Q: A lone cysteine sits among acidic and hydrophobic residues at this site on a YozE SAM-like domain-containing protein from Streptomyces.

The target is: MPKSKSFTAWLKTQADQRSAIGDLARDVSADPDWPSRKGLPGQRDYLEECGAIPAAVDALERAWVQYEAYRAAQQDA

The starting nanobody is: QLQLVESGGGLVQAGGSMRLSCAASRNSNFKAMGWHRQAPGKQRELVAKIFFSSAEYADSVKGRFTISRDNTKNTVYLQMNSLKVEDTAVYYCAARDISEEEDYWGQGTQVTVSS

Predicted complex (target, then binder):
Amino acid sequence: MPKSKSFTAWLKTQADQRSAIGDLARDVSADPDWPSRKGLPGQRDYLEECGAIPAAVDALERAWVQYEAYRAAQQDA
Amino acid sequence: QLQLVESGGGLVQAGGSMRLSCAASRNSNFKAMGWHRQAPGKQRELVAKIFFSSAEYADSVKGRFTISRDNTKNTVYLQMNSLKVEDTAVYYCAARDISEEEDYWGQGTQVTVSS
């Protein structure tokens, strides 16, 4: 098993934020169809196919940037 | 077949309020639902769209219209306040299926705002 959380597992830990990323985290937590194994391109395609508003896609992209920073910090530990 | 059914349209005086409703003819797992409108001689335009817990509005309706949904009934609502004559249009409900096979549209409901 990986030492760090997957993107989806990490994102769900952001659900308490009052921000677009927090909104996304809560939405993802409630979505049984979320493609947790796909990377940013697949998850972006999923949101767009579901009719996402631009703010939701932007939040996904910014969440991936934060996730990569989290992963980098975990490897240094 | 799955259909979207609008209700709530009609005639209203400027400054008034009106609430539109749109329900799927049977339960479906729509992630996005919304309202578009088409005024005479104009192209259809987005009015409001709800995607999960987030909403988007056309600039012309911000602060006056509110979109909401009842997830248990696949029903979306549009509360329209401070109505203006320029809001006169046929309002269409739209939804996107989770399977991505196609967008669904209602037949439209007329909203007429008189001065």

How should I read the comparisons?

A: All structures and binding effects here are computed, and confirming them would take experiments. Each design is built on the current lead, initially the starting nanobody, and compared with it. Changes are always in the binder, and numbering runs sequentially along each chain, not by an antibody scheme.

Q: In CDR2, F52 rests against the target's D27 and D31. What does F52R do?

A: It scores below the starting design, with no reliable bound pose. Arginine looks like a natural partner for aspartates, but its charge apparently cannot make up for the lost ring.

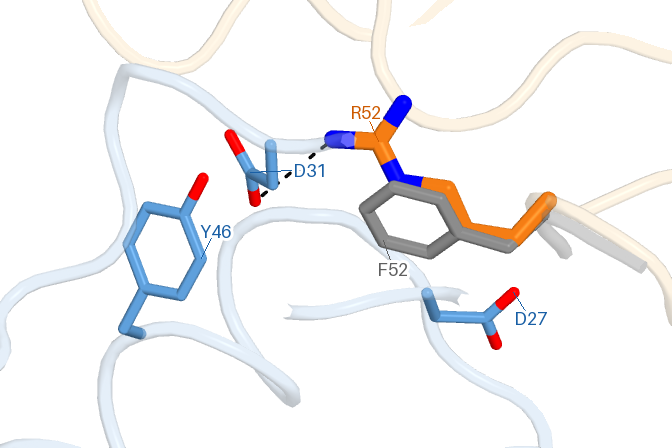
F52R is shown with the old side chain gray, the new one orange, and target residues D27, D31 and Y46 blue. Each close-up shows one of several predicted models, with close polar atoms joined by dashes; the text goes by what most predictions agree on, which may be fewer bonds.

Q: What about F52N, beside those same aspartates?

A: It is predicted to impair binding. No convincing pose emerges, perhaps because a short amide covers too little of the surface that phenylalanine occupies.

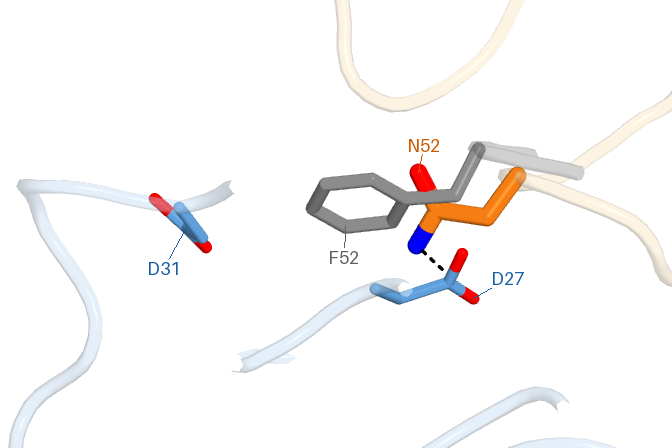
F52N is shown with target residues D27 and D31.

Q: K31 in CDR1 forms salt bridges with the target's D31 and D33 and touches its cysteine, C50. How does K31E fare?

A: It is expected to hurt, and the binder's placement becomes uncertain. Reversing the charge probably turns attraction to the aspartates into repulsion.

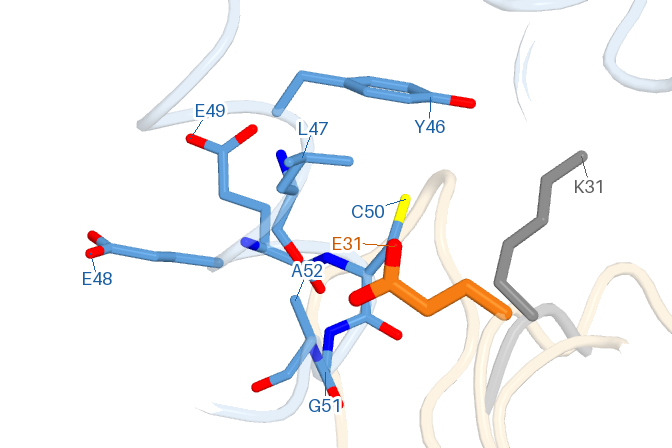
K31E is overlaid on the earlier pose, with target residues Y46 through A52.

Q: S54 in CDR2 grazes the target's D23 and I53, while I98 in CDR3 brushes its Y46. What if S54R and I98E come together?

A: The pair scores below the current lead and has no dependable pose. Arginine might crowd the interface, or glutamate might be repelled by the acidic surface, but this design cannot separate the two.

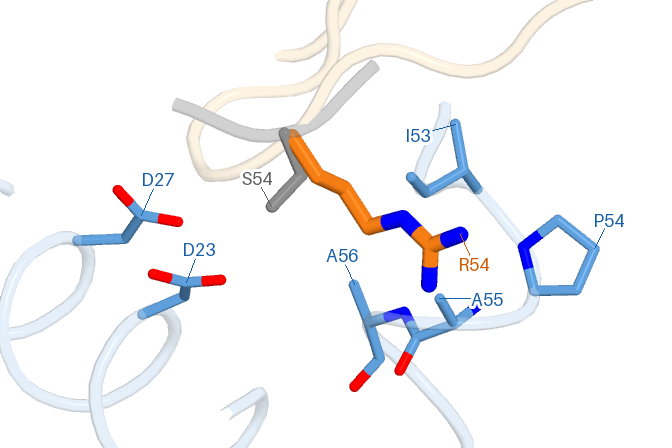
S54R is overlaid on the earlier pose, near target residues D23, D27 and I53.

Q: Back at the lysine bridging the target's D31 and D33, what does K31N do?

A: It is predicted to impair binding, leaving the pose unresolved. Since a neutral replacement also loses ground, lysine's positive charge and reach probably matter.

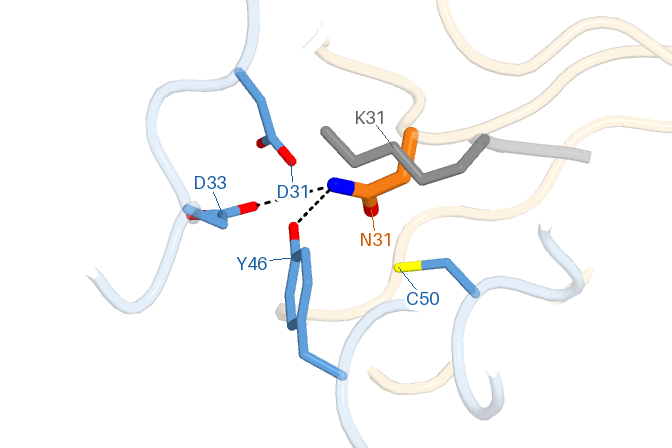
K31N appears with target residues D31, D33, Y46 and C50.

Q: A32 in CDR1 lies against the target's G51, and R96 in CDR3 hydrogen-bonds to its E49 backbone. What about A32F with R96T?

A: Together they are expected to hurt, and no clear complex is predicted. Phenylalanine may be too bulky, or threonine too short to reach the backbone; neither can be blamed alone.

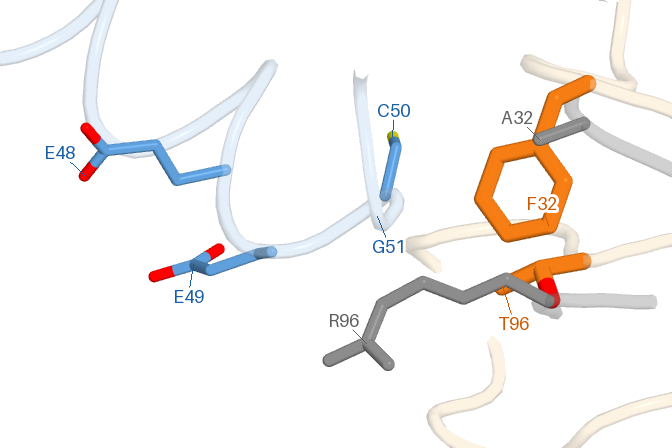
A32F and R96T appear with target residues E48 through G51.

Q: The binder's K49, in CDR2, touches the target's G51 and I53 and hydrogen-bonds to the G51 backbone. How does K49M compare?

A: It scores below the current lead, without a trustworthy pose. Methionine has a similar length but cannot donate a hydrogen bond, suggesting that lysine's charged tip matters.

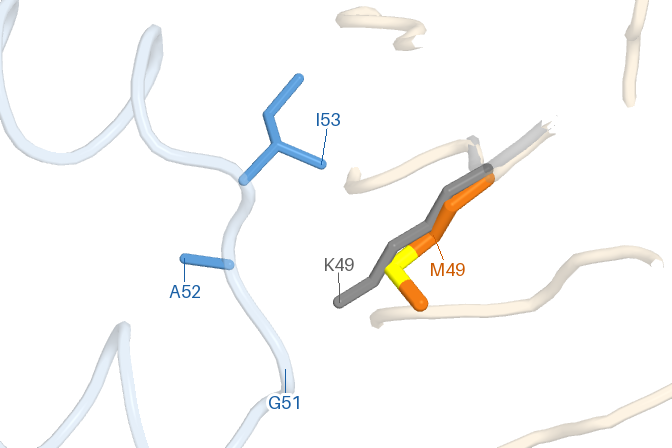
K49M is shown beside target residues G51, A52 and I53.

Q: E100 in CDR3 makes no consistent contact with the target. What happens with E100T?

A: It scores about the same, so the current lead stays. Threonine makes no lasting contact either, which probably explains the indifference.

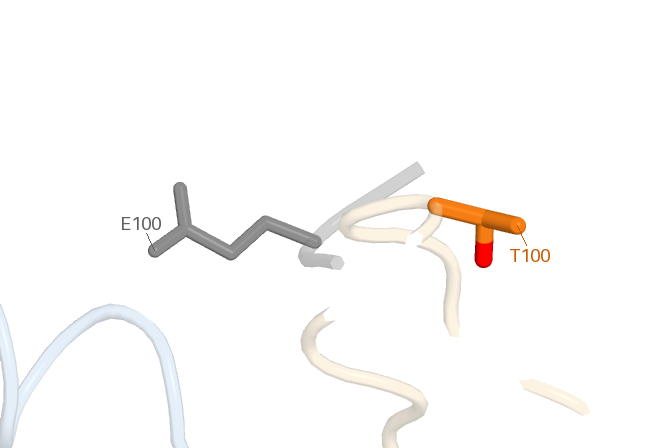
E100T is shown with the old binder overlaid on the new pose and no target residue close enough to draw.

Q: S53 in CDR2 hydrogen-bonds to the target's D27 through both backbone and side chain. What does S53M do?

A: It is predicted to impair binding, with no well-defined pose. A small hydroxyl suits a carboxylate, and methionine likely sacrifices that bond while adding awkward bulk.

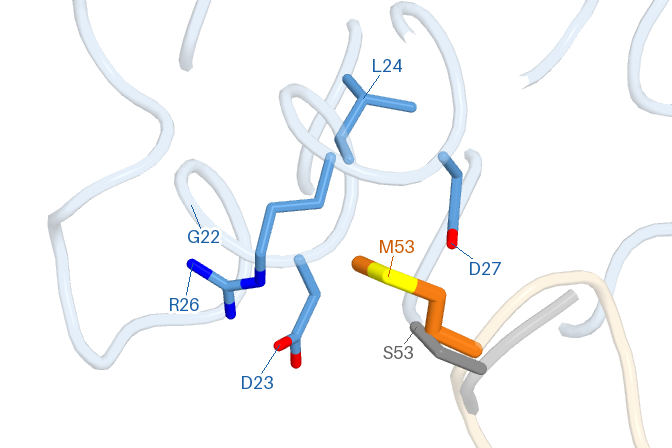
S53M is overlaid on the earlier pose, near target residues D23, R26 and D27.

Q: And S54H, where serine lightly touches the target's D23 and I53?

A: That change is expected to hurt. The binder cannot be placed with confidence, possibly because there is too little room for a ring here.

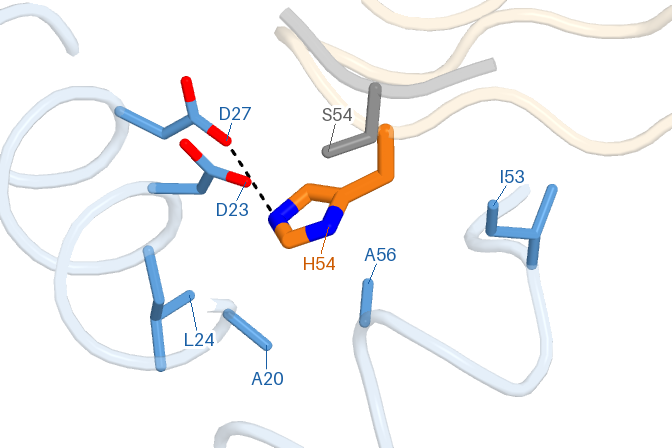
S54H appears with target residues including D23, D27 and I53.

Q: F52I replaces the ring lying on the target's D27 and D31 with a branched hydrocarbon. How does it score?

A: Below the current lead, and without a settled pose. Hydrophobicity alone seems insufficient, so the flat aromatic shape may be what counts.

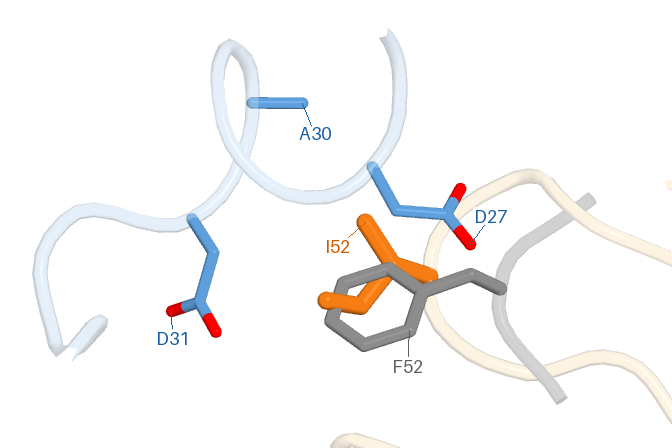
F52I is shown with target residues D27, A30 and D31.

Q: What about F52W with E100T, changing both that ring by the aspartates and the glutamate with no steady partner?

A: This design scores far above the current lead and replaces it, carrying both changes forward. W52 packs against the target's L24, D27, V28, W34 and L47 and hydrogen-bonds to its D31. The binder's K31 gains packing against the target's D31 and D33, while its F51 loses contact with the target's G51.

T100 still has no steady contact and made little difference alone, so tryptophan probably deserves the credit. Its ring offers both a broad hydrophobic face and an NH donor for aspartate.

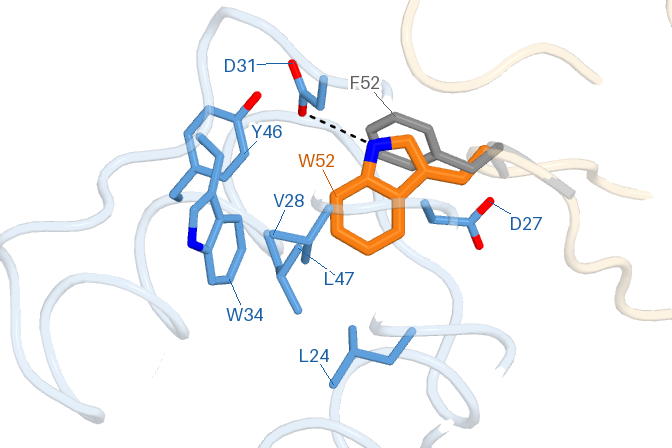
F52W is shown among target residues L24, D27, V28, D31, W34 and L47.

Q: S54 now skims the target's D27 and I53. What does S54R do alone?

A: It is predicted to impair binding severely, and no reliable pose remains. Together with histidine, this suggests the position needs a small residue despite the nearby acids. The effect of the earlier I98E remains unknown.

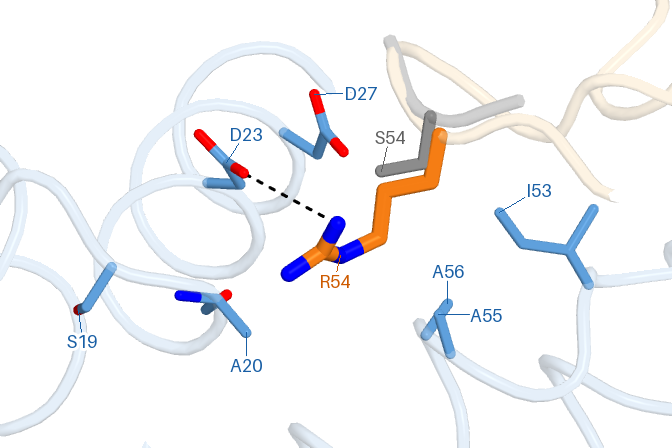
S54R appears with target residues including D23, D27 and I53.

Q: W52 touches the target's L24, D27, V28, W34 and L47 and bonds to its D31. How does W52Y fare?

A: It is expected to help, and this becomes the current lead. Y52 lies against the target's D27, D31 and L47 and keeps a hydrogen bond to D31. The binder's F51 regains the target's G51, while K31 loses its packing against the target's D33. An aromatic ring with a donor seems to be the shared advantage, and tyrosine may fit more comfortably despite touching less.

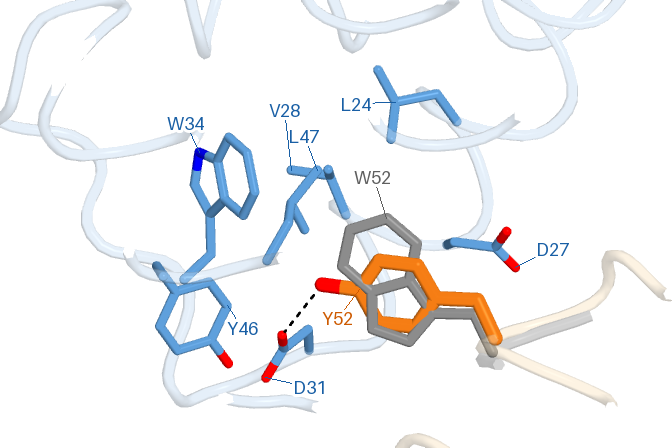
W52Y is shown with target residues including D27, D31, W34 and L47.

Q: Next door, F51 spreads across the target's L47, C50, G51, A52, I53 and A56. What does F51M do?

A: It scores far below the current lead. Methionine retains only L47, C50 and I53, although the binder's Y52 picks up the target's L24. A flexible chain probably covers this largely nonpolar patch less well than a rigid ring.

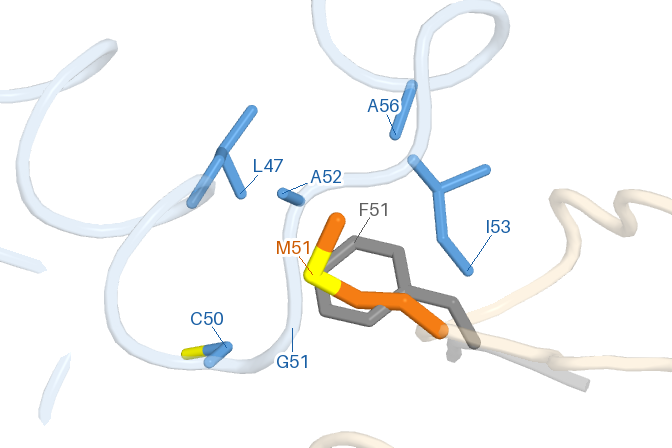
F51M appears with target residues L47, C50, G51, A52, I53 and A56.

Q: I98 now rests on the target's Y46 and C50. What about I98P?

A: It is predicted to improve binding and joins the current lead. Proline touches only C50, so the contacts do not explain the gain. It may hold CDR3 in a favorable shape.

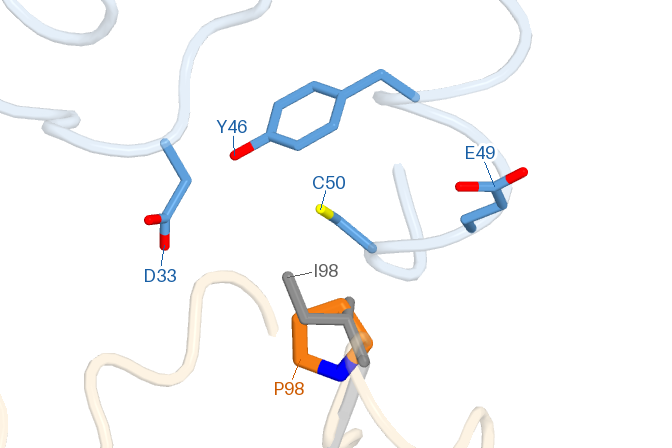
I98P is shown with target residues D33, Y46, E49 and C50.

Q: N29 in CDR1 hydrogen-bonds to the target's D33. How does N29Q compare?

A: It scores roughly level, and N29 stays. Glutamine loses the bond and merely brushes the target's P32, suggesting that this bond contributes little.

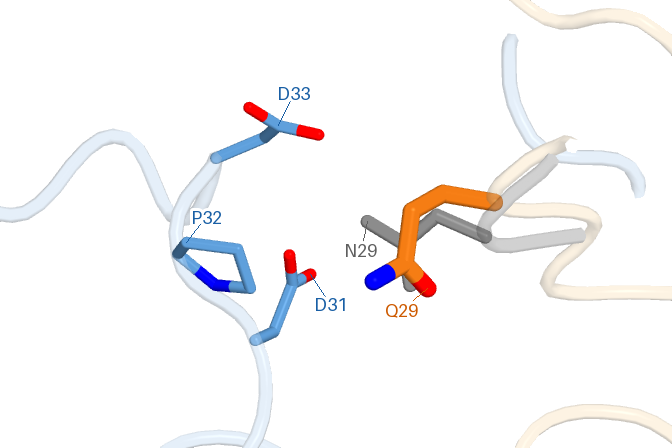
N29Q appears beside target residues D31, P32 and D33.

Q: With P98 sitting against the target's C50, what does P98L do?

A: It is expected to hurt, so proline stays. Leucine reaches the target's Y46, E49 and C50, yet the wider contact brings no advantage. As with isoleucine, loop shape may matter more than coverage.

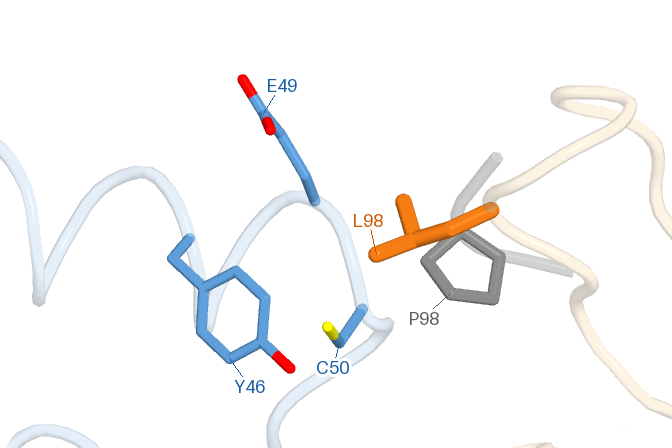
P98L is shown with target residues Y46, E49 and C50.

Q: F51 covers the target's patch around L47 and I53, while R96 bonds to its E49 backbone and now touches C50 and G51. What about F51V with R96I?

A: The pair scores far below the current lead, with no credible pose. Valine removes the ring and isoleucine removes a charged donor, so either or both could be responsible.

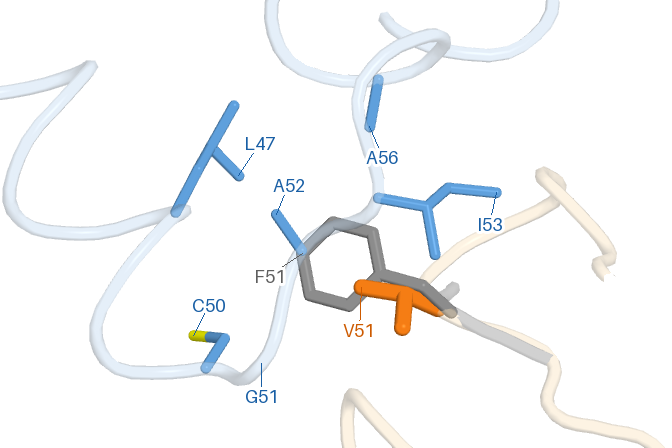
F51V appears with target residues including L47, C50, I53 and A56.

Q: Which design comes out best overall?

A: The one carrying F52Y, I98P and E100T. It scores far above the start, and its interface is predicted with moderate confidence.

Its sequence is: QLQLVESGGGLVQAGGSMRLSCAASRNSNFKAMGWHRQAPGKQRELVAKIFYSSAEYADSVKGRFTISRDNTKNTVYLQMNSLKVEDTAVYYCAARDPSTEEDYWGQGTQVTVSS

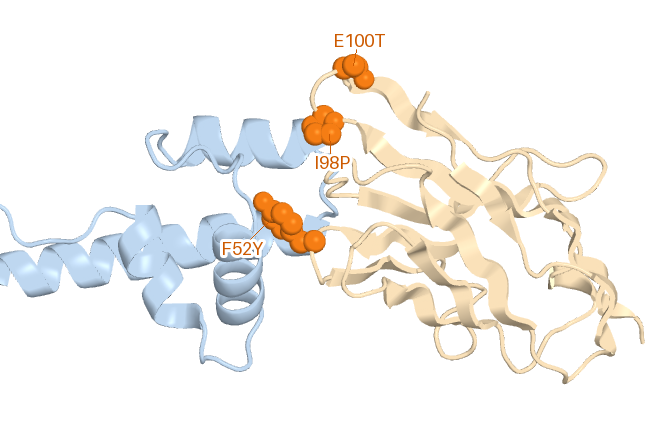
The whole final complex shows the target in pale blue and the binder in pale orange, with side chains that differ from the start as orange spheres.

Q: What does this target want from a binder?

A: The predictions favor neighboring aromatic rings in CDR2: phenylalanine at 51 over the target's nonpolar patch, and a ring at 52 that can donate a hydrogen bond to its D31, with tyrosine ahead of tryptophan.

Around them, they favor a positive K31 facing the target's D31 and D33, K49 bonding to its G51 backbone, S53 bonding to its D27, a small residue at binder position 54, and proline at 98. The binder's A32 and R96 are reasonable to keep, though neither is changed alone, while positions 29 and 100 tolerate the replacements tried.

They disfavor nonaromatic residues at binder positions 51 and 52, bulk at 53 and 54, and the loss of either contacting lysine. Even on this acidic surface, adding arginine at 52 or 54 is expected to hurt, so fit appears to come before extra charge.